A methionine on one of the target's helices lies amid the site studied here, with leucines and prolines nearby and a histidine and an arginine off to the side. The target is a bacterial VapC family toxin from a type II toxin-antitoxin system, and the binder is a nanobody. Every structure and binding outcome below is a computer prediction, not a measurement.

Target sequence: MSLGLLLESHAALWRIAAPDRLSGPARRALAEPRTRLHVSVVTAWELEMKAARGKLPLPPTLWGRMVEAGITFLPVSMAHALLAARLPLHHRDPIDRMIVAQAMTEGLTLVTKDPAAVAYGLPVLW

Starting nanobody: QVQLQESGGGLVQPGGSLRLSCAASGTIISLNFMGWYRQAPGKERELVASIFPNGRLNYAESVEGRFTISRDNVKNTLYLQMNSLKPEDTAMYYCRDNVTESWGQGTQVTVSS

Predicted complex (target, then binder):
Amino acid sequence: MSLGLLLESHAALWRIAAPDRLSGPARRALAEPRTRLHVSVVTAWELEMKAARGKLPLPPTLWGRMVEAGITFLPVSMAHALLAARLPLHHRDPIDRMIVAQAMTEGLTLVTKDPAAVAYGLPVLW
Amino acid sequence: QVQLQESGGGLVQPGGSLRLSCAASGTIISLNFMGWYRQAPGKERELVASIFPNGRLNYAESVEGRFTISRDNVKNTLYLQMNSLKPEDTAMYYCRDNVTESWGQGTQVTVSS
Repeated sequence: MSLGLLLESHAALWRIAAPDRLSGPARRALAEPRTRLHVSVVTAWELEMKAARGKLPLPPTLWGRMVEAGITFLPVSMAHALLAARLPLHHRDPIDRMIVAQAMTEGLTLVTKDPAAVAYGLPVLW
Repeated sequence: QVQLQESGGGLVQPGGSLRLSCAASGTIISLNFMGWYRQAPGKERELVASIFPNGRLNYAESVEGRFTISRDNVKNTLYLQMNSLKPEDTAMYYCRDNVTESWGQGTQVTVSS
């Protein structure tokens, strides 16, 4: 089974809009043709909420470009929601907790700058 | 309440092998994100290997190719097969349920001539 990655919200945005902000290892992993790339639907919710509040400029083509880049959007399941609710409080933000729960459930490596995910035992790329 | 009990540690010579076991109750190993960690004297506890619910395996770079994590769903037991052991593998080894962050008591592995 090829490597599966789950891009945390900033990494997802940077992959499309600011690739120079990604680390070398993250850029190489994201460029590998056989690597399966995922972005959670909760990332779309988070980024669009920030944009609606004027706190984050988003390219109007962002989501289309993610699809063109081969990114699969990961829906939220009941299993994801229930696990996210009971995770230890290394992350308190519901969005971050959902992303961690999805990575655990789906066996994905997180692409994130945030070291807190290591506390959950997840493999992290940056 | 999750209870984890490690066994199988001991003294071995460099190049030797050991198999660690972690018997679990109050959790179902096949449904959870599980890991083996180790702590050498004077060092922080570090991840050695983990197994996801979907069966994907993950290893620390220092043990990849030498150690194998596995599980027996009938016995509800997690294993760590350790081959080609080196003195730097000397540590207390712990089983962890990464979801609840429950730990076992640990089993000592000592690699020396």

Numbering runs sequentially along each chain, not by an antibody scheme. All substitutions are in the binder and are made on the current lead, the best design so far, against which each is judged.

At the start, the binder's F33 (CDR1) and F52 (CDR2) rest against that methionine, the target's M104. CDR2 also reaches target E106, G107, T109 and P123, while CDR3 meets target L83, P88, H90 and A119.

## Design 1

Q: Is the variant with E to Q at position 101 predicted to gain or lose affinity?

A: It loses a great deal of predicted affinity. In CDR3, E101 lies against the target's P88 and H90 and hydrogen bonds to the histidine. With glutamine, no reliable binding pose emerges. An amide can still hydrogen bond, so the contacts leave the loss unexplained. The starting design remains the lead.

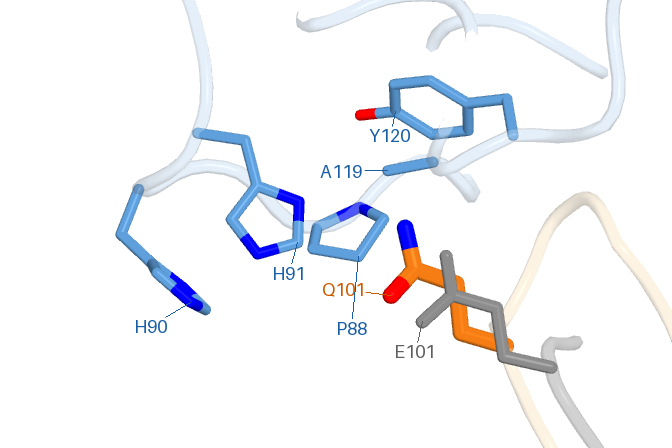
E to Q at position 101 near target P88 and H90, with the old side chain gray, the new one orange and target residues blue. Throughout, dashed lines are the polar contacts of just the one model drawn; the discussion ignores those that don't recur across predictions.

## Design 2

Q: Is the predicted effect of L to E at position 31 positive, negative or null?

A: Positive. Neither leucine nor glutamate at this CDR1 position keeps a steady contact with the target, so any benefit is presumably indirect. The design becomes the current lead, carrying E31 forward.

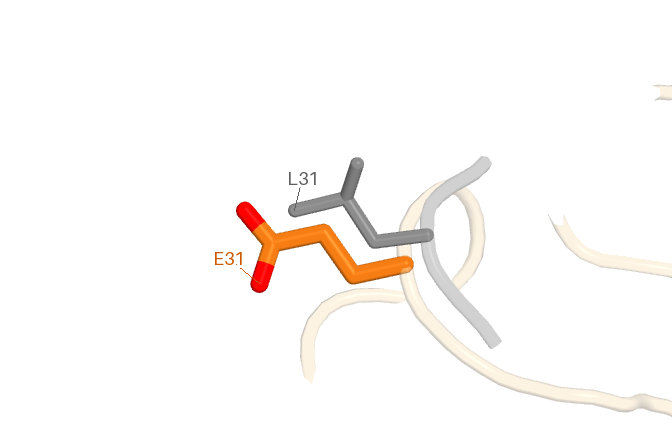
L to E at position 31, with no target residue close enough to draw.

## Design 3

Q: Would you expect T to S at position 100 to destabilise the complex?

A: No, predicted stability stays about the same. This CDR3 residue has no lasting target contact in either form, so the lost methyl group probably matters little. The lead keeps T100.

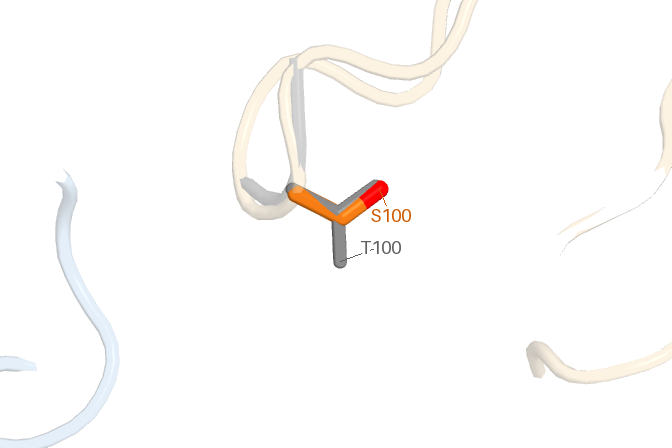
T to S at position 100, with no target residue in drawing range.

## Design 4

Q: Does F to D at position 33 raise or lower predicted affinity?

A: It lowers predicted affinity sharply. The F33 ring lies against the target's M104, G121 and L122, and with aspartate the binder finds no dependable pose. A short, charged side chain is probably a poor cover for this largely nonpolar patch. F33 stays.

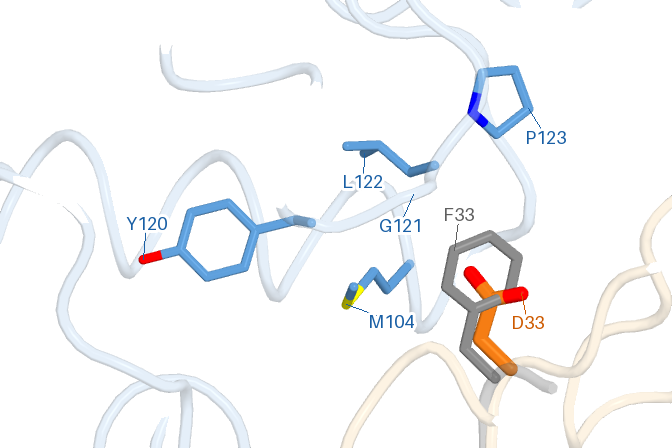
F to D at position 33 beside target M104, G121 and L122.

## Design 5

Q: Is the modelled effect of F to Y at position 52 positive, negative or null?

A: Strongly negative. F52 in CDR2 nestles among the target's M104, G107, L122 and P123, but the tyrosine variant cannot be placed with confidence. Tyrosine adds only a hydroxyl, which suggests that this spot lacks room or a partner for it. The lead is unchanged.

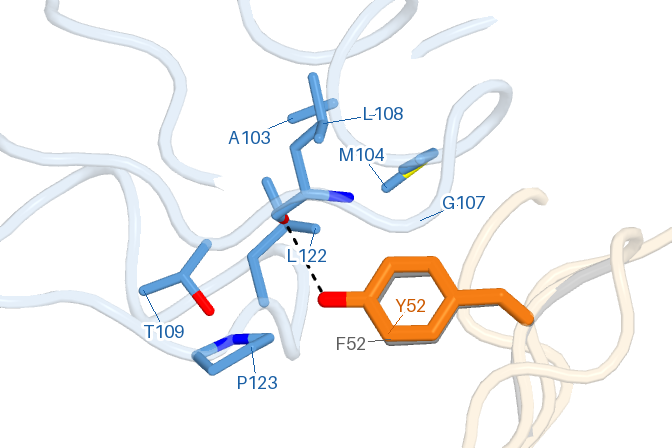
F to Y at position 52 among target M104, G107, L122 and P123.

## Design 6

Q: Would you expect F to Y at position 33 to destabilise the complex?

A: No, the complex is predicted to be stabilised. Y33 keeps the ring's contacts with the target's M104, G121 and L122 and adds a hydrogen bond to the G121 backbone. Here, unlike at position 52, the hydroxyl finds a partner, which likely explains the gain. This design, with E31 and Y33, becomes the current lead.

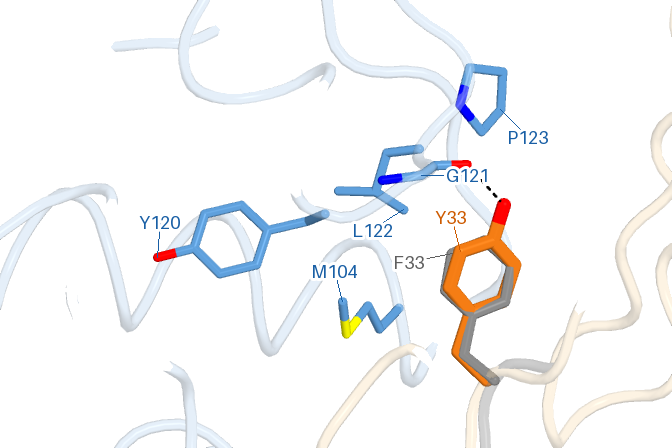
F to Y at position 33 beside target M104, G121 and L122.

## Design 7

Q: With Y to Q at position 33 and E to L at position 101, does the variant gain or lose predicted affinity?

A: It loses heavily in predicted affinity, and no trustworthy pose remains. Glutamine removes the ring covering the target's M104, G121 and L122, while leucine cannot make the side-chain hydrogen bond to target H90. Either could be responsible, and neither is carried forward.

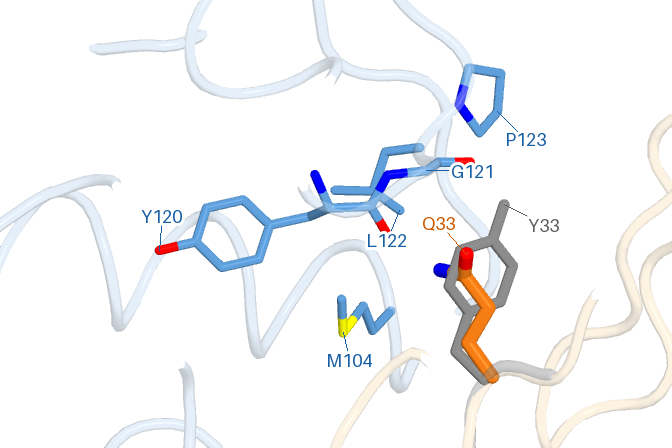
Y to Q at position 33 near target M104, G121 and L122, with the variant laid onto the earlier design's pose.

## Design 8

Q: Is the computed effect of N to D at position 58 positive, negative or null?

A: Negative. N58 in CDR2 rests on the target's P123, which aspartate only grazes. The binder's P53 and N54 pick up contacts with target T105 and E106, but its F52 loses target L122 and its R96 loses a hydrogen bond to the target's A119 backbone. These wider shifts may matter more than the local change. N58 stays.

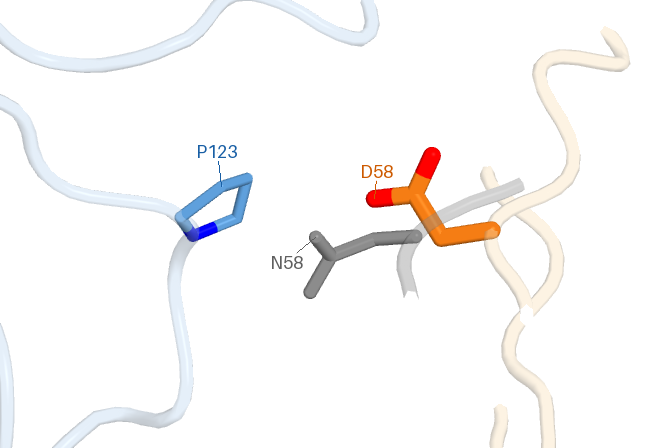
N to D at position 58 next to target P123.

## Design 9

Q: Would you expect N to D at position 32, together with E to Q at position 101, to destabilise the complex?

A: No, the modelled complex is stabilised. N32 in CDR1 only brushes the target's R86, whereas D32 forms a salt bridge with it. Q101 keeps the contacts with target P88 and H90, hydrogen bond included, and the binder's N98 now lies against target Y120.

The salt bridge is a plausible contributor, but the substitutions arrive together and neither can take the credit. Given design 1, the effect of Q101 evidently depends on the surrounding sequence. Both substitutions join E31 and Y33 in the new lead.

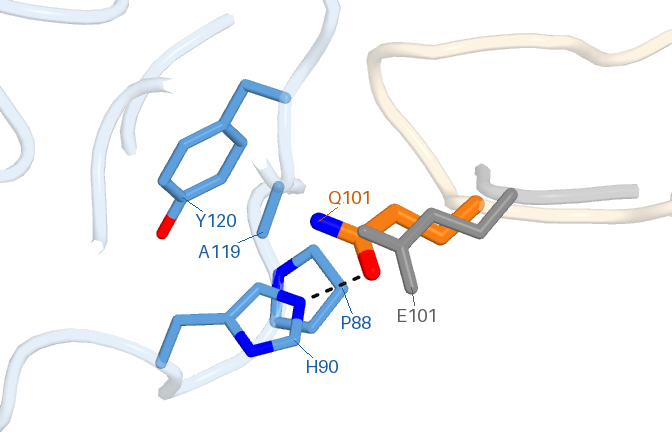
E to Q at position 101 beside target P88 and H90.

## Design 10

Q: Does the variant with N to D at position 58 and V to T at position 99 gain or lose predicted affinity?

A: It loses much of its predicted affinity. In the current lead, N58 just skims the target's G121 and P123, while V99 in CDR3 sits against target L83, R86 and L87. The variant has no convincing pose. Threonine brings a hydroxyl to a leucine-rich surface, but this pair alone cannot assign the blame. Both are dropped.

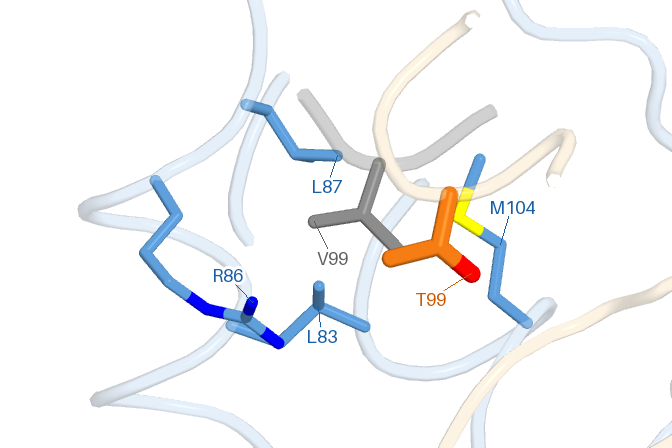
V to T at position 99 near target L83, R86 and L87.

## Design 11

Q: Is the predicted effect of V to P at position 99 positive, negative or null?

A: Strongly negative. Proline keeps the target's L83 and reaches M104, but gives up R86 and L87. It is nonpolar like valine, so its different shape or its constraint on the CDR3 backbone is the likelier problem. V99 stays.

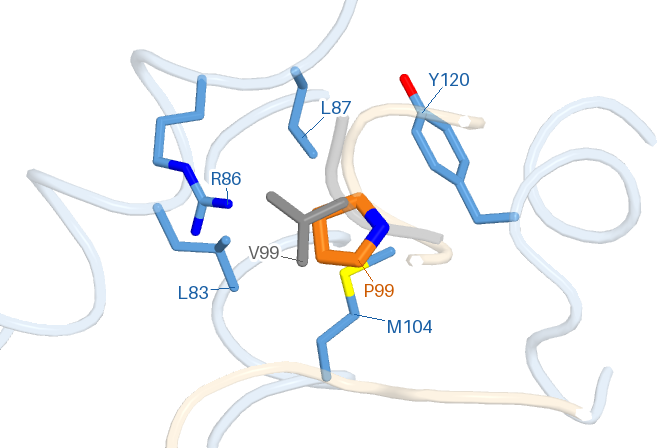
V to P at position 99 near target L83, R86, L87 and M104.

## Design 12

Q: Would you expect N to G at position 58 to destabilise the complex?

A: Yes, the predicted destabilisation is large. Glycine loses asparagine's light touch on the target's G121 and P123, which seems too little to explain so much. The flexibility of glycine may loosen this end of CDR2. The lead keeps N58.

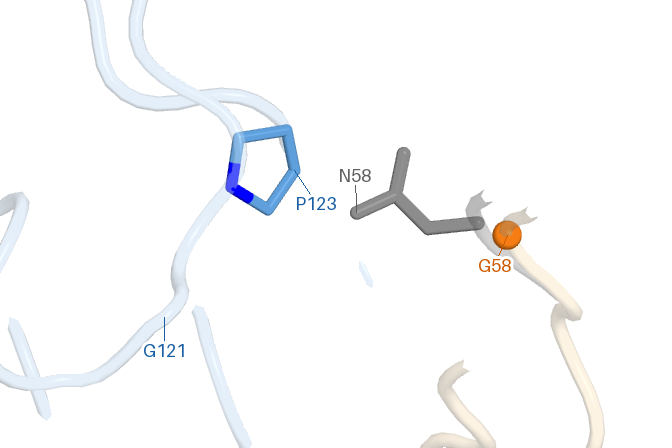
N to G at position 58 near target G121 and P123.

## Design 13

Q: Does R to L at position 96 raise or lower predicted affinity?

A: It lowers predicted affinity greatly. R96 in CDR3 hydrogen bonds to the backbone of the target's A119. Leucine, shorter and without a side-chain donor, holds no steady contact, and the binder's N98 also loses target Y120. The arginine probably helps hold CDR3 in place, and it is retained.

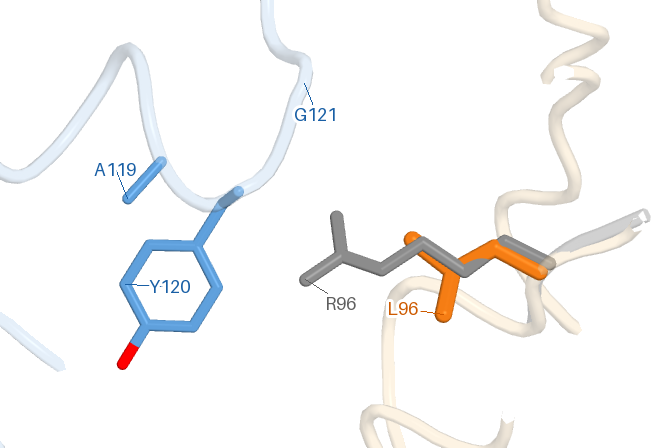
R to L at position 96 near target A119, Y120 and G121.

## Design 14

Q: On the current lead, is the modelled effect of N to D at position 58 positive, negative or null?

A: Essentially null. Aspartate still grazes the target's P123 but no longer G121, and the binder's P53 gains target T105. Unlike in design 8, the binder's F52 and R96 keep their contacts, which may be why the substitution is tolerated. The lead is unchanged.

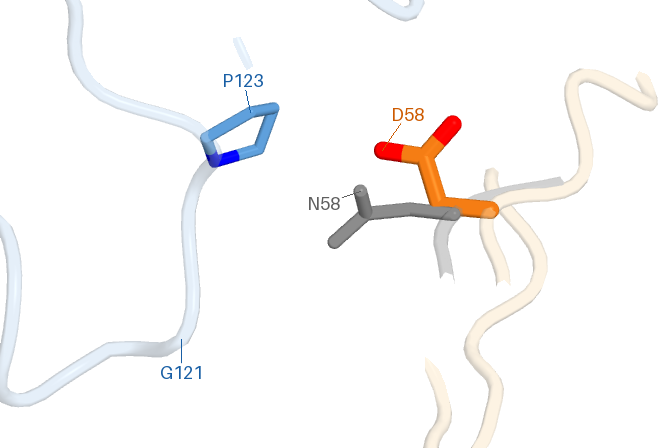
N to D at position 58 near target G121 and P123.

## Design 15

Q: Would you expect T to A at position 27 to destabilise the complex?

A: No, predicted stability hardly moves. T27 in CDR1 makes only glancing contact with the target's R86, and alanine makes no steady contact. That touch appears dispensable, but with nothing gained, the lead keeps T27.

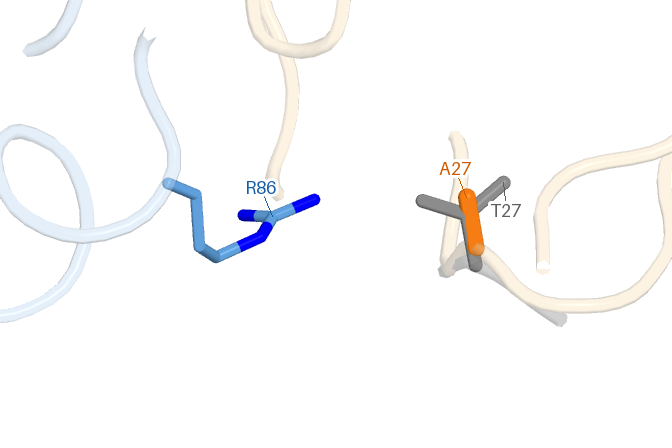
T to A at position 27 near target R86.

## Design 16

Q: With only V to T at position 99, does the variant gain or lose predicted affinity?

A: It suffers a large loss of predicted affinity. Threonine keeps the target's L83 but loses R86 and L87. It is nearly valine's shape, so swapping a methyl for a hydroxyl is the likely cause. Read alongside design 14, this points to T99 as the main trouble in design 10. V99 stays.

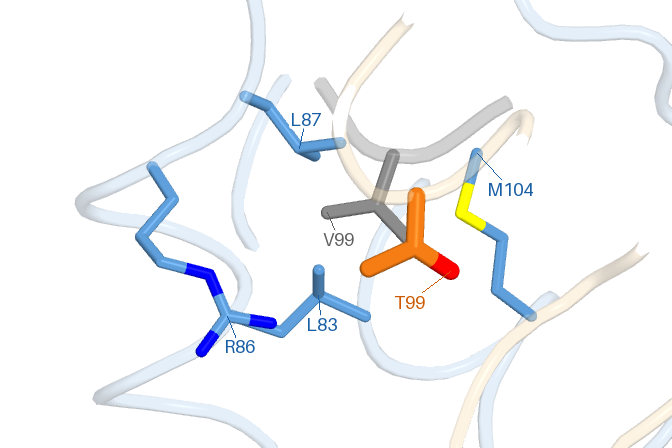
V to T at position 99 beside target L83, R86 and L87.

## Design 17

Q: Is the computed effect of D to S at position 32 positive, negative or null?

A: About null. Serine gives up the salt bridge and only brushes the target's R86. However, the binder's D97 now forms a salt bridge with that arginine, and its T27 hydrogen bonds to it. These replacements may compensate, so D32 itself does not look essential. It nevertheless remains in the lead.

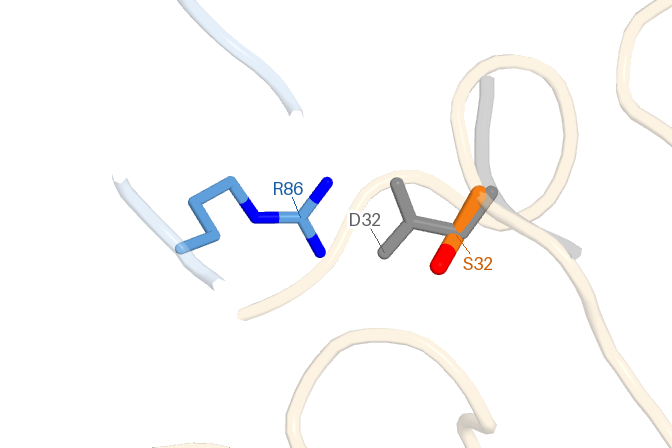
D to S at position 32 next to target R86.

## Design 18

Q: On the current lead, would you expect F to Y at position 52 to destabilise the complex?

A: Yes, the complex is predicted to be far less stable. Tyrosine meets the same target residues as phenylalanine, M104, G107, L122 and P123, so the contacts alone do not explain the drop. It gains no hydrogen bond, and an unpartnered hydroxyl in nonpolar surroundings would fit both this result and design 5. F52 stays.

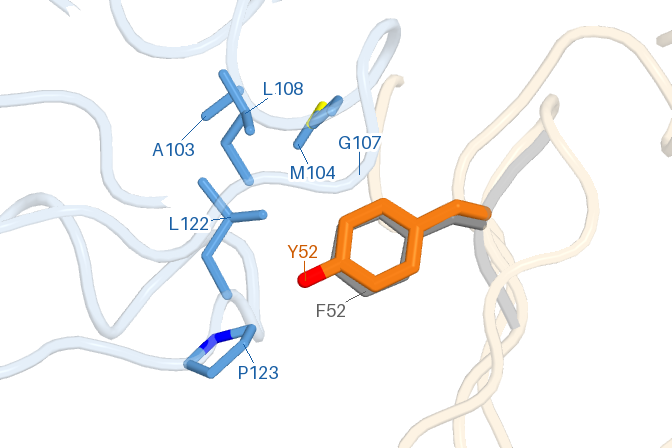
F to Y at position 52 among target M104, G107, L122 and P123.

## Design 19

Q: With N to D at position 58 and T to S at position 100, does the variant gain or lose predicted affinity?

A: Neither, as predicted affinity is about unchanged. D58 skims the target's P123, and S100 lightly touches target R86 and P88, as T100 does in the current lead. The binder's P53 gains target M104 and T105 while its F52 loses target L122, shifts that may offset each other. Neither substitution is kept.

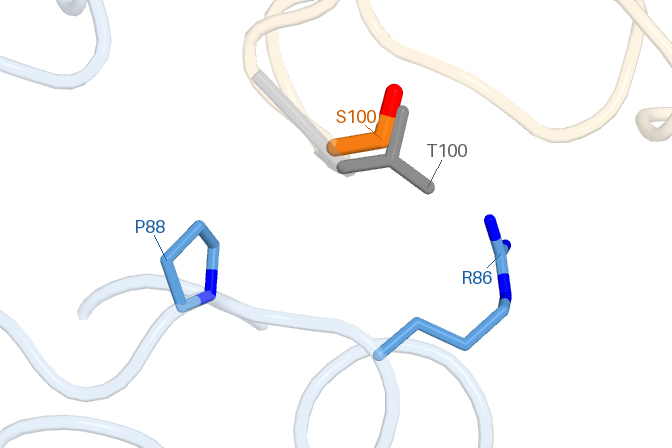
T to S at position 100 near target R86 and P88.

## What the target asks of a binder

The best overall is design 9, with L to E at position 31, N to D at position 32, F to Y at position 33 and E to Q at position 101. Its interface is modelled with confidence, and its predicted binding is far better than that of the starting design.

Final nanobody: QVQLQESGGGLVQPGGSLRLSCAASGTIISEDYMGWYRQAPGKERELVASIFPNGRLNYAESVEGRFTISRDNVKNTLYLQMNSLKPEDTAMYYCRDNVTQSWGQGTQVTVSS

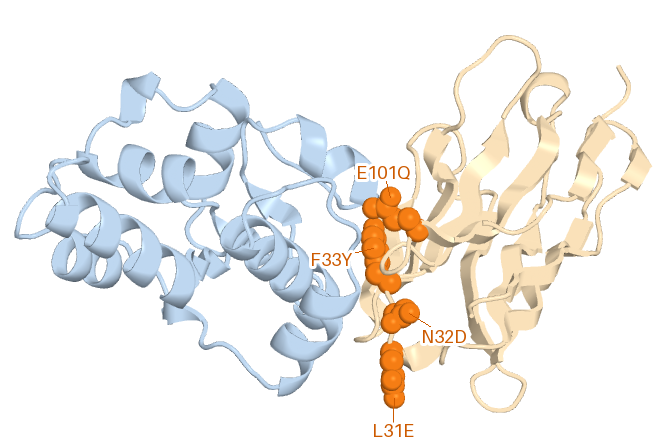
The whole final complex, with the target pale blue, the binder pale orange and side chains that differ from the start as orange spheres.

The predictions favor aromatic rings at binder positions 33 and 52, covering the target's M104 and L122. Tyrosine suits position 33, where it can bond to the target's G121 backbone, while position 52 prefers phenylalanine. In CDR3, they favor valine at 99 against target L83, R86 and L87, and arginine at 96 to reach the target's A119 backbone.

Polar contacts surround this core. The binder's N54 and R56 bond to the target's E106 and G107 backbones, and R56 also to T109, though neither position is varied here. Target H90 takes a hydrogen bond from glutamate or, in the final setting, glutamine at binder position 101. Target R86 pairs with an aspartate, which can be the binder's D32 or D97. Glutamate is favored over leucine at binder position 31 despite making no steady contact, and positions 27 and 100 tolerate the smaller residues tried.

The predictions argue against aspartate at binder position 33, tyrosine at 52, glycine at 58, leucine at 96, and threonine or proline at 99. Aspartate at 58 is neutral at best. Above all, they favor keeping the nonpolar core closely fitted and adding a polar group there only where the target offers it a partner.